User: Which surface of the extracellular matrix regulator RemB, from Caldalkalibacillus, does this 94-residue minibinder cover?

The target sequence, possibly one domain of the protein, is: MYIHLGGDIVVQAKEIIAILEYSPNDLDLKSYPFIDQQEEAGSITWIAKDATKSIVVTEDHVYGSPISSLTLNRRALGDHSGY

The starting binder is: SRVISPLGLSVREGYLPVHLLIRHSPGEAARRGREIALEFLAEKLAVLSRRTSRPILLNARIEGSERDAEEIARTLRRIASRFPNVDVEIEREN

Predicted complex (target, then binder):
């Protein structure tokens, strides 16, 4: 099962390890040394950098996604039945 | 119903929310991914704790076996305990 992260990026749901929200009140992503490390390693892709709402960690790569962590959370868990 | 923040996140009144989904899957790549996610979470909590007087709510949804989920939950509580203004809510997803 594939999950759209925005743009042309899809990942397999089983490869998603974690999803974290992004908040403008947390400052921009450059205030996180960890993010700098991932960028230097070539391990992060910003799908729509100025509109990032979540950080998605997969087995091989990190994505900045414009889709909210709540929406991606539901997709990753396959919840079709709950309200 | 919940109050929706400008970022579309669920908000408990007075709390600054931090949402995490994390999965326990076997394998070295999955282990590295969990370490990456937990390291980022710790940095995020440290930044927020310095910059706000609001209580912070870490809302974590954990997917995995009961044993694996308990291990992650213990780790999340340990990380959060480093910060006096962070509360933790954990939900199991299986």
């Amino acid at each position: 099962m594939y999950i759209h992260l925005g743009g042309d990026i899809v990942v397999q749901a089983k490869e998603i390890i974690a999803i974290l929200e992004y908040s403008p009140n947390d400052l921009d992503l450059k205030s996180y040394p960890f993010i700098d490390q991932q960028e230097e390693a070539g391990s992060i892709t910003w799908i729509a950098k100025d509109a990032t709402k979540s950080i998605v960690v997969t087995e091989d790569h990190v994505y900045g996604s414009p889709i909210s962590s709540l929406t991606l959370n539901r997709r990753a868990l396959g919840d079709h039945s709950g309200y | 119903s919940r109050v929706i923040s400008p970022l579309g996140l669920s908000v408990r009144e007075g709390y600054l929310p931090v949402h995490l989904l994390i999965r326990h899957s076997p394998g070295e790549a999955a282990r590295r991914g969990r370490e990456i996610a937990l390291e980022f979470l710790a940095e995020k909590l440290a930044v927020l704790s310095r910059r706000t007087s609001r209580p912070i709510l870490l809302n974590a949804r954990i997917e995995g076996s009961e044993r694996d989920a308990e291990e992650i939950a213990r780790t999340l509580r340990r990380i959060a305990s480093r910060f006096p203004n962070v509360d933790v809510e954990i939900e199991r997803e299986n």

Expert: It covers an exposed strand edge and the largely hydrophobic surface beside it. The binder's third strand pairs with the target's backbone at Ile17, Ile19 and Glu21, while its first helix lies across target Leu20, Tyr32 and Phe34. All structures and binding outcomes here are computational predictions, with no measurement behind them.

User: What do the binder mutations Ser1Asp and Lys44Arg do?

Expert: The variant matches the start in silico, so neither is kept. Binder Arg44, on the first helix, retains lysine's salt bridge to target Asp26, adds one to Glu21, rests against Tyr22 and hydrogen-bonds to Tyr32. Binder position 1, in a loop, has no lasting contact either way. The extra polar links bring no evident gain.

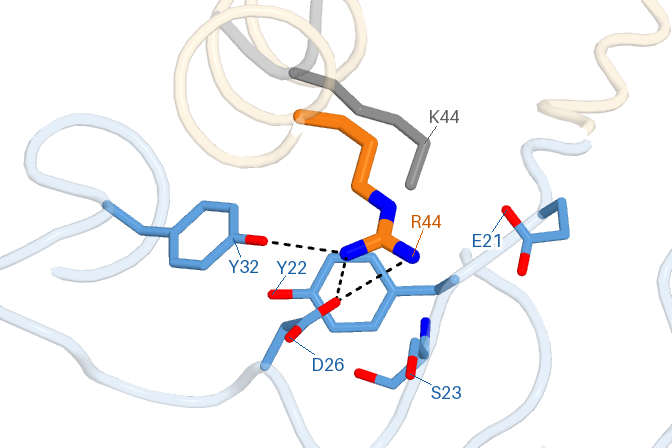
Lys44Arg near target Glu21, Asp26 and Tyr32, with the old side chain gray, the new one orange and target residues blue. In every panel, a dashed line is a polar contact in that particular model; the description keeps to bonds found in a majority of the models.

User: How about Leu21Ile with Glu43Asp?

Expert: It is level with the start by the score and is set aside. On the pairing strand, binder Ile21 keeps the backbone bond to target Ile19 and the contact with Asn73, but loses Leu77. On the helix, the shorter Asp43 still reaches target Tyr32, Pro33 and Phe34, including the Phe34 backbone.

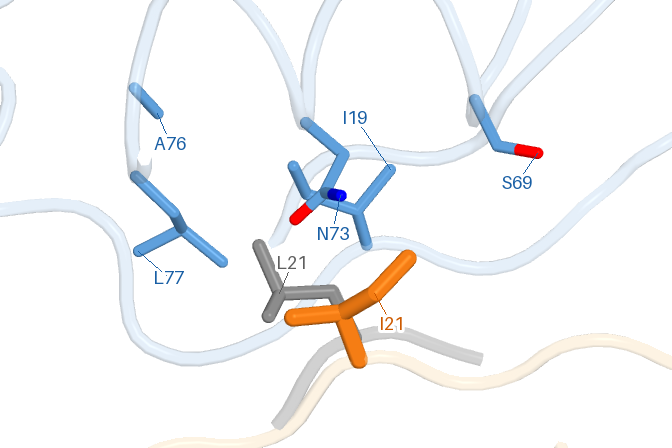
Leu21Ile beside target Ile19, Asn73 and Leu77.

User: And Lys44Arg alone?

Expert: It ties in silico, so lysine stays. Arginine preserves the salt bridge to target Asp26 and leans on Tyr22 in place of Tyr32. Either long, positive side chain seems to serve here.

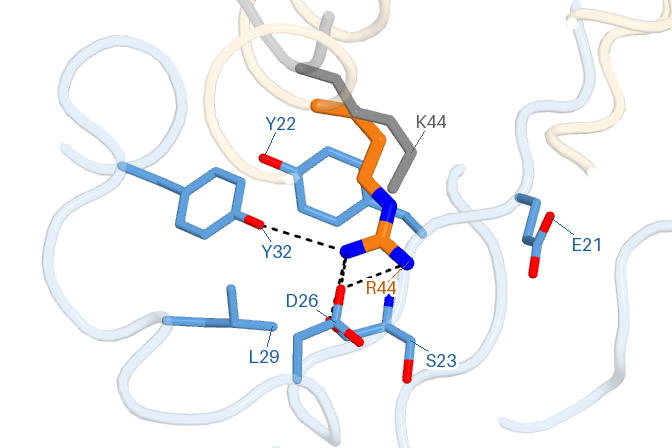
Lys44Arg among target Tyr22, Asp26 and Tyr32.

User: What happens with Arg23Lys and Arg34Leu?

Expert: This variant underperforms the start in silico and is dropped. Binder Arg23, on the pairing strand, hydrogen-bonds to the backbone of target Ala13, Ile16 and Ala76; of these bonds, lysine keeps only the one to Ala76. On the helix, Leu34 merely grazes target Ile17, where arginine sits snugly. Either loss could be responsible.

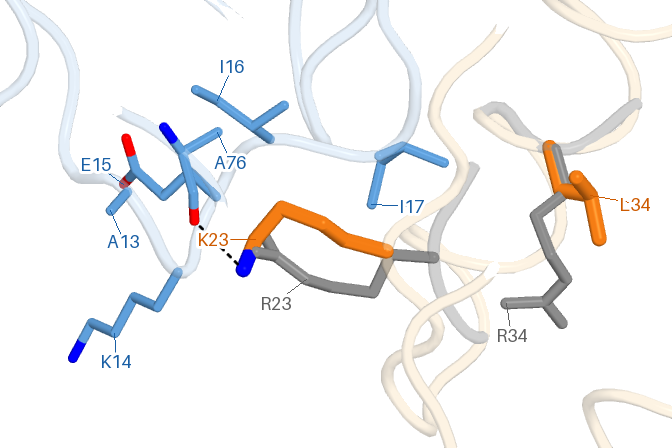
Arg23Lys and Arg34Leu with target Ala13, Ile16, Ile17 and Ala76.

User: How does His19Arg fare?

Expert: By the score it is about equal to the start, which stays. This strand position keeps its backbone bond to target Glu21, and arginine trades histidine's packing against Glu21 and Leu70 for a salt bridge to Glu21. The gain and loss may cancel.

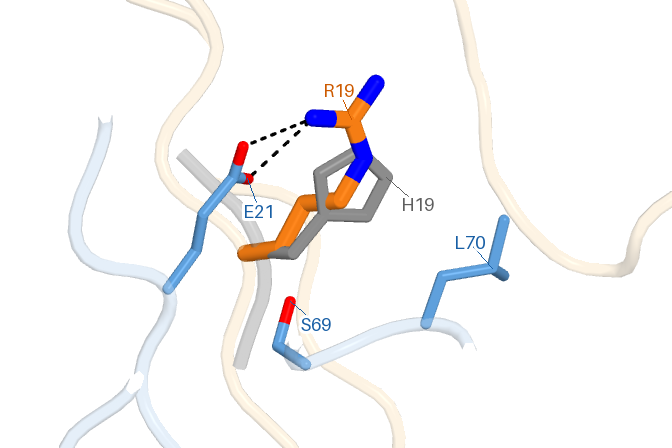
His19Arg near target Glu21, Ser69 and Leu70.

User: What about Arg23Gln with Glu43Gln?

Expert: The pair makes no clear difference in silico and is not adopted. Binder Gln23 retains hydrogen bonds to the backbone of target Ile16 and Ile17 but loses those to Ala13 and Ala76. Binder Gln43 still bonds to the target's Phe34 backbone. Neither charge appears essential, perhaps because a neutral amide can also hydrogen-bond to backbone.

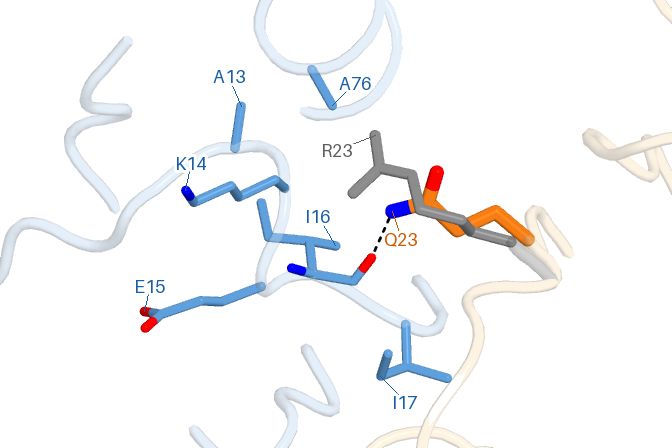
Arg23Gln beside target Ala13, Ile16, Ile17 and Ala76.

User: And Leu21Ile with Glu39Ser?

Expert: The score puts it alongside the start, so nothing carries forward. Binder Ile21 again gives up target Leu77 while holding the strand pairing. On the helix, the small Ser39 loses glutamate's contact with target Phe34, which looks dispensable in this setting.

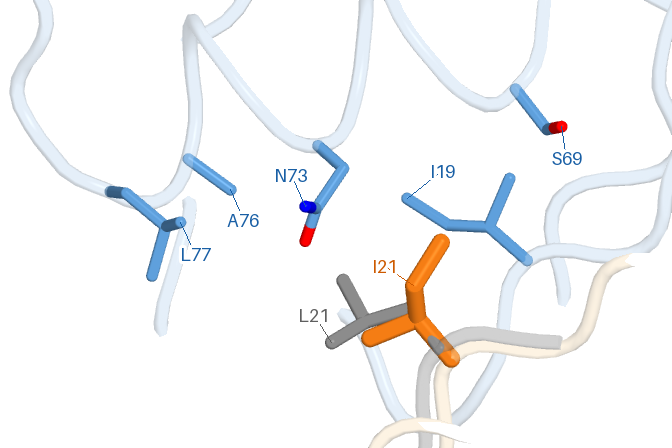
Leu21Ile with target Ile19, Asn73 and Leu77.

User: What does Phe40Asn do?

Expert: It is far inferior to the start by the score and is discarded. Binder Phe40 projects from the helix into a hydrophobic patch formed by target Phe34, Ile35 and Ile55. Asparagine loses these partners and meets only target Leu20. A small polar amide probably leaves the patch poorly filled and is costly to bury.

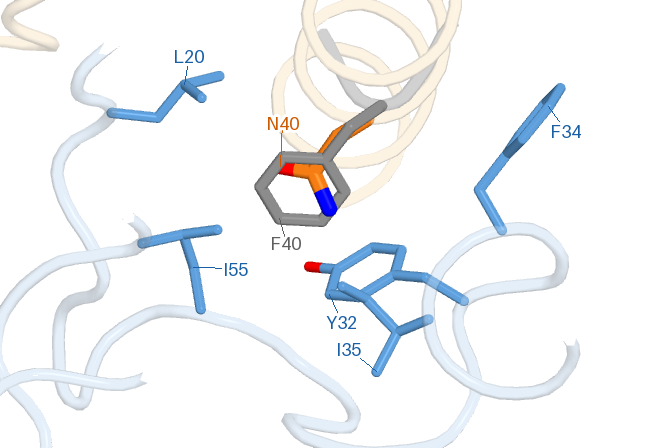
Phe40Asn among target Leu20, Phe34, Ile35 and Ile55.

User: And Phe40His together with Glu43Asn?

Expert: The variant underperforms in silico, leaving the start in place. Binder His40 contacts target Leu20, Tyr22 and Tyr32 and hydrogen-bonds to Tyr32 and the Glu21 backbone, but abandons Phe34, Ile35 and Ile55. Binder Asn43 loses target Pro33 and Phe34. The new polar bonds apparently fail to replace that packing, though both mutations may contribute.

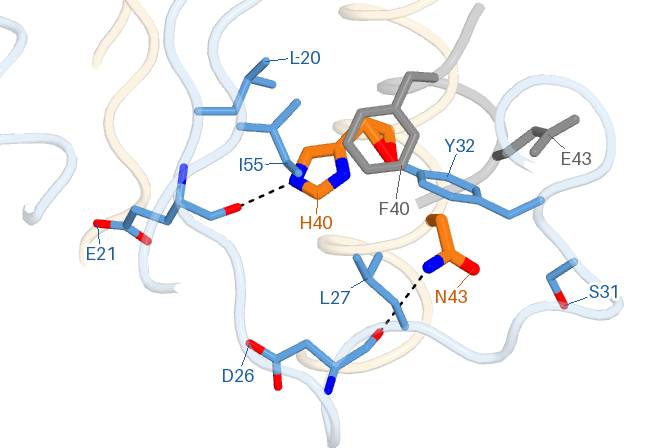
Phe40His and Glu43Asn with target Leu20, Glu21, Tyr32 and Ile55.

User: How does Leu21Val compare?

Expert: It performs much like the start in silico, and leucine stays. Valine's shorter side chain touches target Asn73 but no longer packs against Ile19 or Leu77. The backbone bond to target Ile19 survives, as it does with isoleucine, suggesting that pairing matters more here than side-chain reach.

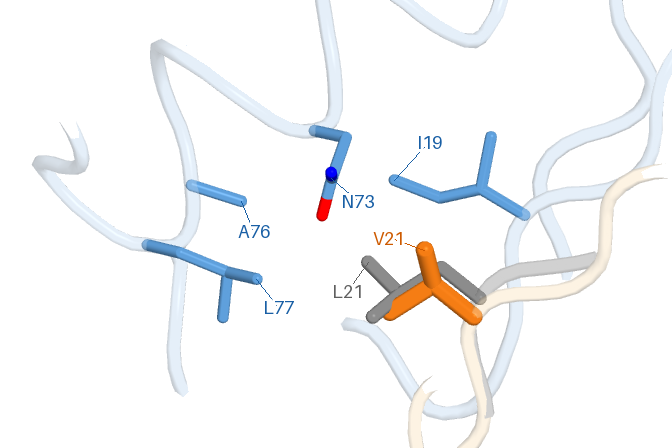
Leu21Val beside target Ile19, Asn73 and Leu77.

User: What comes of Ile36Met?

Expert: It outperforms the start in silico and becomes the best design so far. On the helix, Met36 stays against target Phe34 and lets go of Val57. Nearby, binder Phe40 gains target Tyr22, while binder Glu39 loses target Phe34. Flexible, unbranched methionine may let the helix settle differently, but the contacts offer no clear explanation.

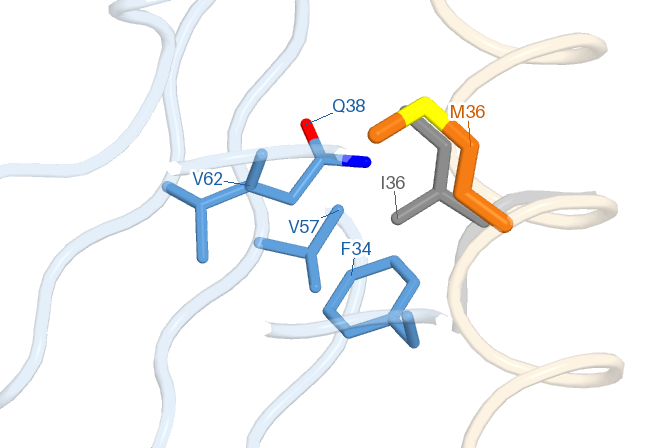
Ile36Met near target Phe34, Gln38 and Val57.

User: What about Ile22Gly with Arg23Ala?

Expert: It underperforms the Met36 design by a wide margin in silico and is rejected. Binder Gly22 loses isoleucine's contact with target Ala18. Binder Ala23 loses all of arginine's hydrogen bonds, here to the backbone of target Ala13, Lys14 and Ile17. The binder shifts, and its Leu21 no longer pairs with target Ile19. Stripping neighbouring side chains while adding a flexible glycine probably loosens the whole strand.

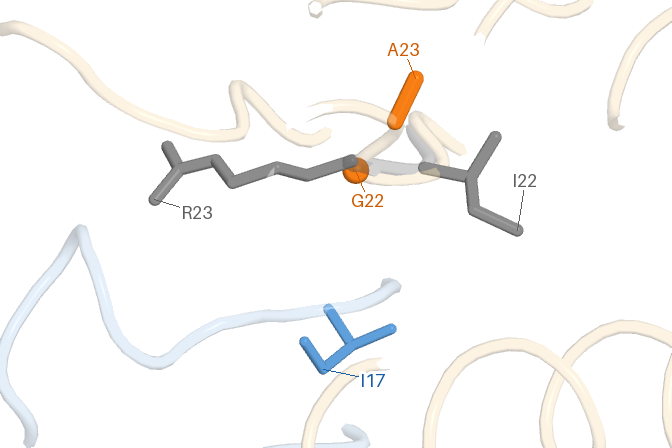
Ile22Gly and Arg23Ala near target Ile17, with the old binder laid onto the new pose.

User: And Leu48Glu?

Expert: It is comparable by the score to the best design so far and is not kept. Leu48, on the binder's helix, has no stable target contact. Glutamate puts a negative charge near target Asp26, and binder Lys44 loses its links to target Asp26 and Glu21. The contacts do not explain why this costs so little.

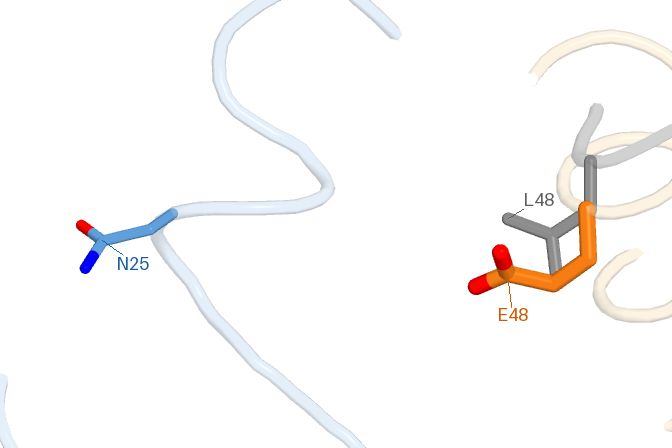
Leu48Glu near target Asn25.

User: How do His19Pro and Lys44His fare?

Expert: Together they are superior by the score, and both join Met36 in the best design so far. Binder His19 by now only brushes the target around Glu21, and proline does much the same. Binder His44 gives up lysine's bonds to target Asp26 and the Glu21 backbone, instead nestling against Glu21 and Tyr32 and hydrogen-bonding to Tyr32. Binder Arg50 also gains a bond to target Ser31. A polar ring may suit the tyrosine, but neither mutation is tested alone.

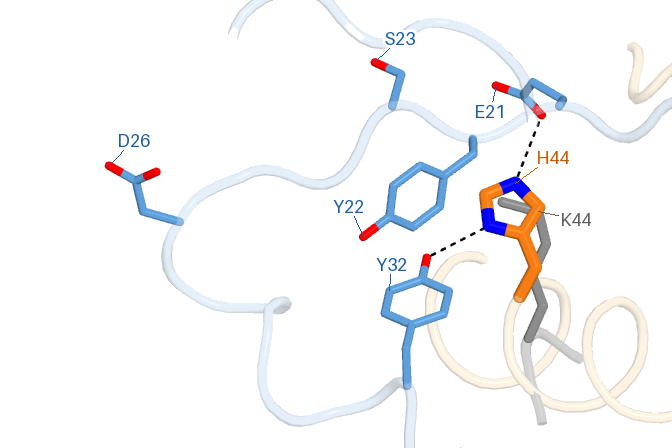
Lys44His among target Glu21, Asp26 and Tyr32.

User: What do Glu39Ala and Arg82Lys do?

Expert: The variant is inferior by the score to the best design so far, so both are dropped. Binder Ala39 loses a glancing contact with target Gln37, and position 82, on the second helix, has no steady contact with either side chain. Elsewhere, binder Arg23 loses its hold on target Lys14. The mutated sites themselves explain little.

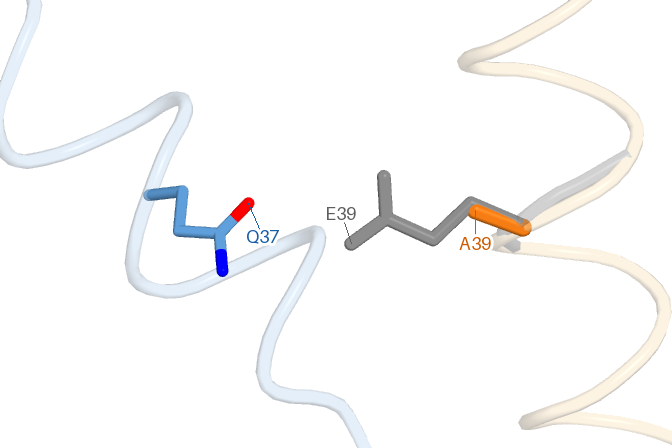
Glu39Ala beside target Gln37.

User: How about Ala30Ile with Ala37Leu?

Expert: In silico it greatly underperforms the best design so far, and the alanines stay. Both lie on the helix, just skimming the target. Binder Ile30 now presses on target Ile17 and Glu59, and binder Leu37 on target Ala18. Meanwhile, binder Leu9, Leu21 and Ile22 lose their packing against target Leu70, Ile19 and Ala18, respectively. The added bulk may wedge the binder's strands away.

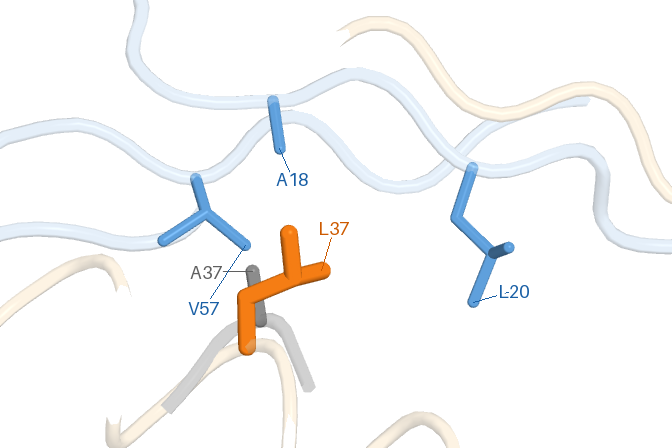
Ala37Leu with target Ala18, Leu20 and Val57.

User: And Leu38Tyr with Glu63Ile?

Expert: This pair outperforms the best design so far in silico, and both carry forward. On the binder's fourth strand, Glu63 hardly reaches target Leu77, whereas isoleucine packs against it, a natural hydrophobic match. Helix position 38 has no persistent target contact before or after. Ile63 is the more visible explanation, though Tyr38 could act through the binder's own fold.

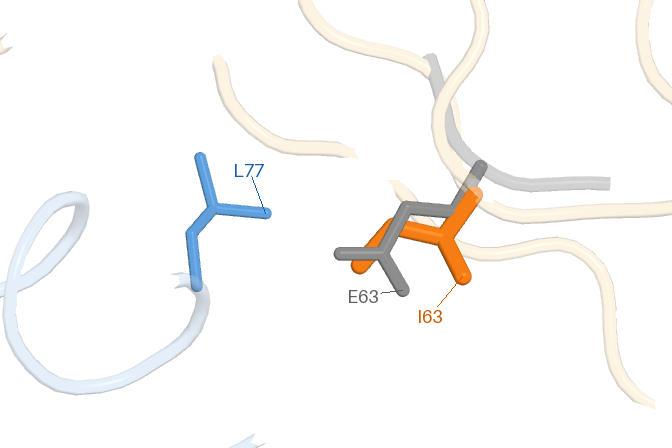
Glu63Ile beside target Leu77.

User: What happens with Pro6Arg and Met36Ile?

Expert: By the score, the variant is inferior to the best design so far and is not kept. Binder loop position 6 makes no steady contact either way. Restoring Ile36 regains target Val57, but binder Phe40 loses target Tyr22 and Tyr32 while gaining Val62. This fits the earlier advantage of methionine, although Arg6 may contribute.

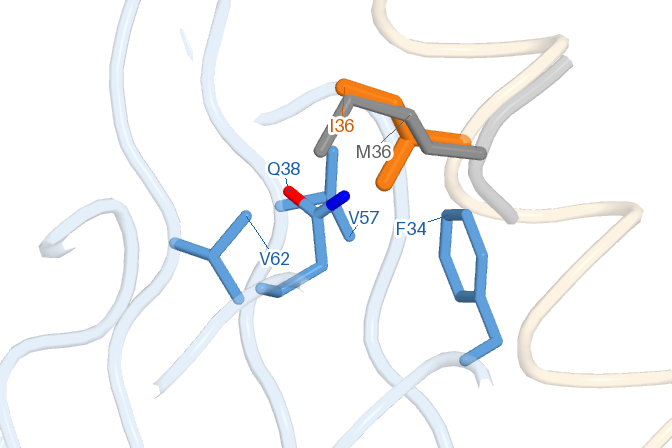
Met36Ile near target Phe34, Val57 and Val62.

User: Which design is best overall?

Expert: The one carrying His19Pro, Ile36Met, Leu38Tyr, Lys44His and Glu63Ile. It far outperforms the start in silico, and its interface is predicted with confidence.

Its sequence is: SRVISPLGLSVREGYLPVPLLIRHSPGEAARRGREMAYEFLAEHLAVLSRRTSRPILLNARIIGSERDAEEIARTLRRIASRFPNVDVEIEREN

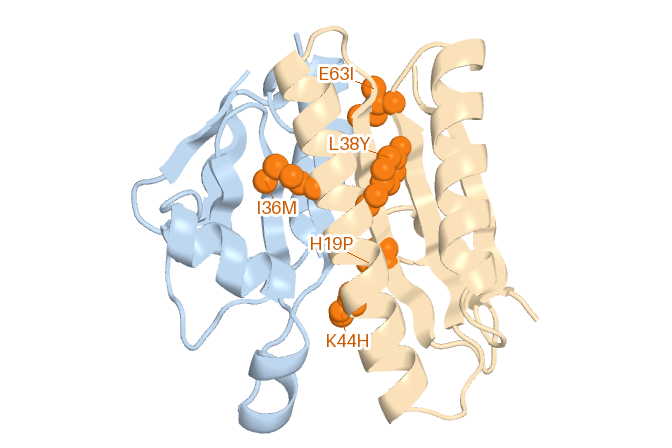
The final complex, with the target pale blue, the binder pale orange and side chains that differ from the start as orange spheres.

User: What does this target want from a binder?

Expert: The predictions favor a strand whose positions 21 and 23 pair with target Ile19 and Ile17. Binder position 21 accepts leucine, isoleucine or valine, while 23 suits arginine or glutamine, which can hydrogen-bond to the target's Ile16 backbone.

On the binder's helix, they favor phenylalanine at 40 against target Phe34, Ile35 and Ile55, methionine at 36, and a polar side chain at 43 that reaches the target's Phe34 backbone. Histidine at 44 beside target Tyr32 and isoleucine at 63 against target Leu77 also look favorable, though each arrives with a partner mutation.

They disfavor making binder position 40 polar, stripping 22 and 23 together, or enlarging both alanines at 30 and 37. Extra salt bridges to target Glu21 bring no predicted gain in binding.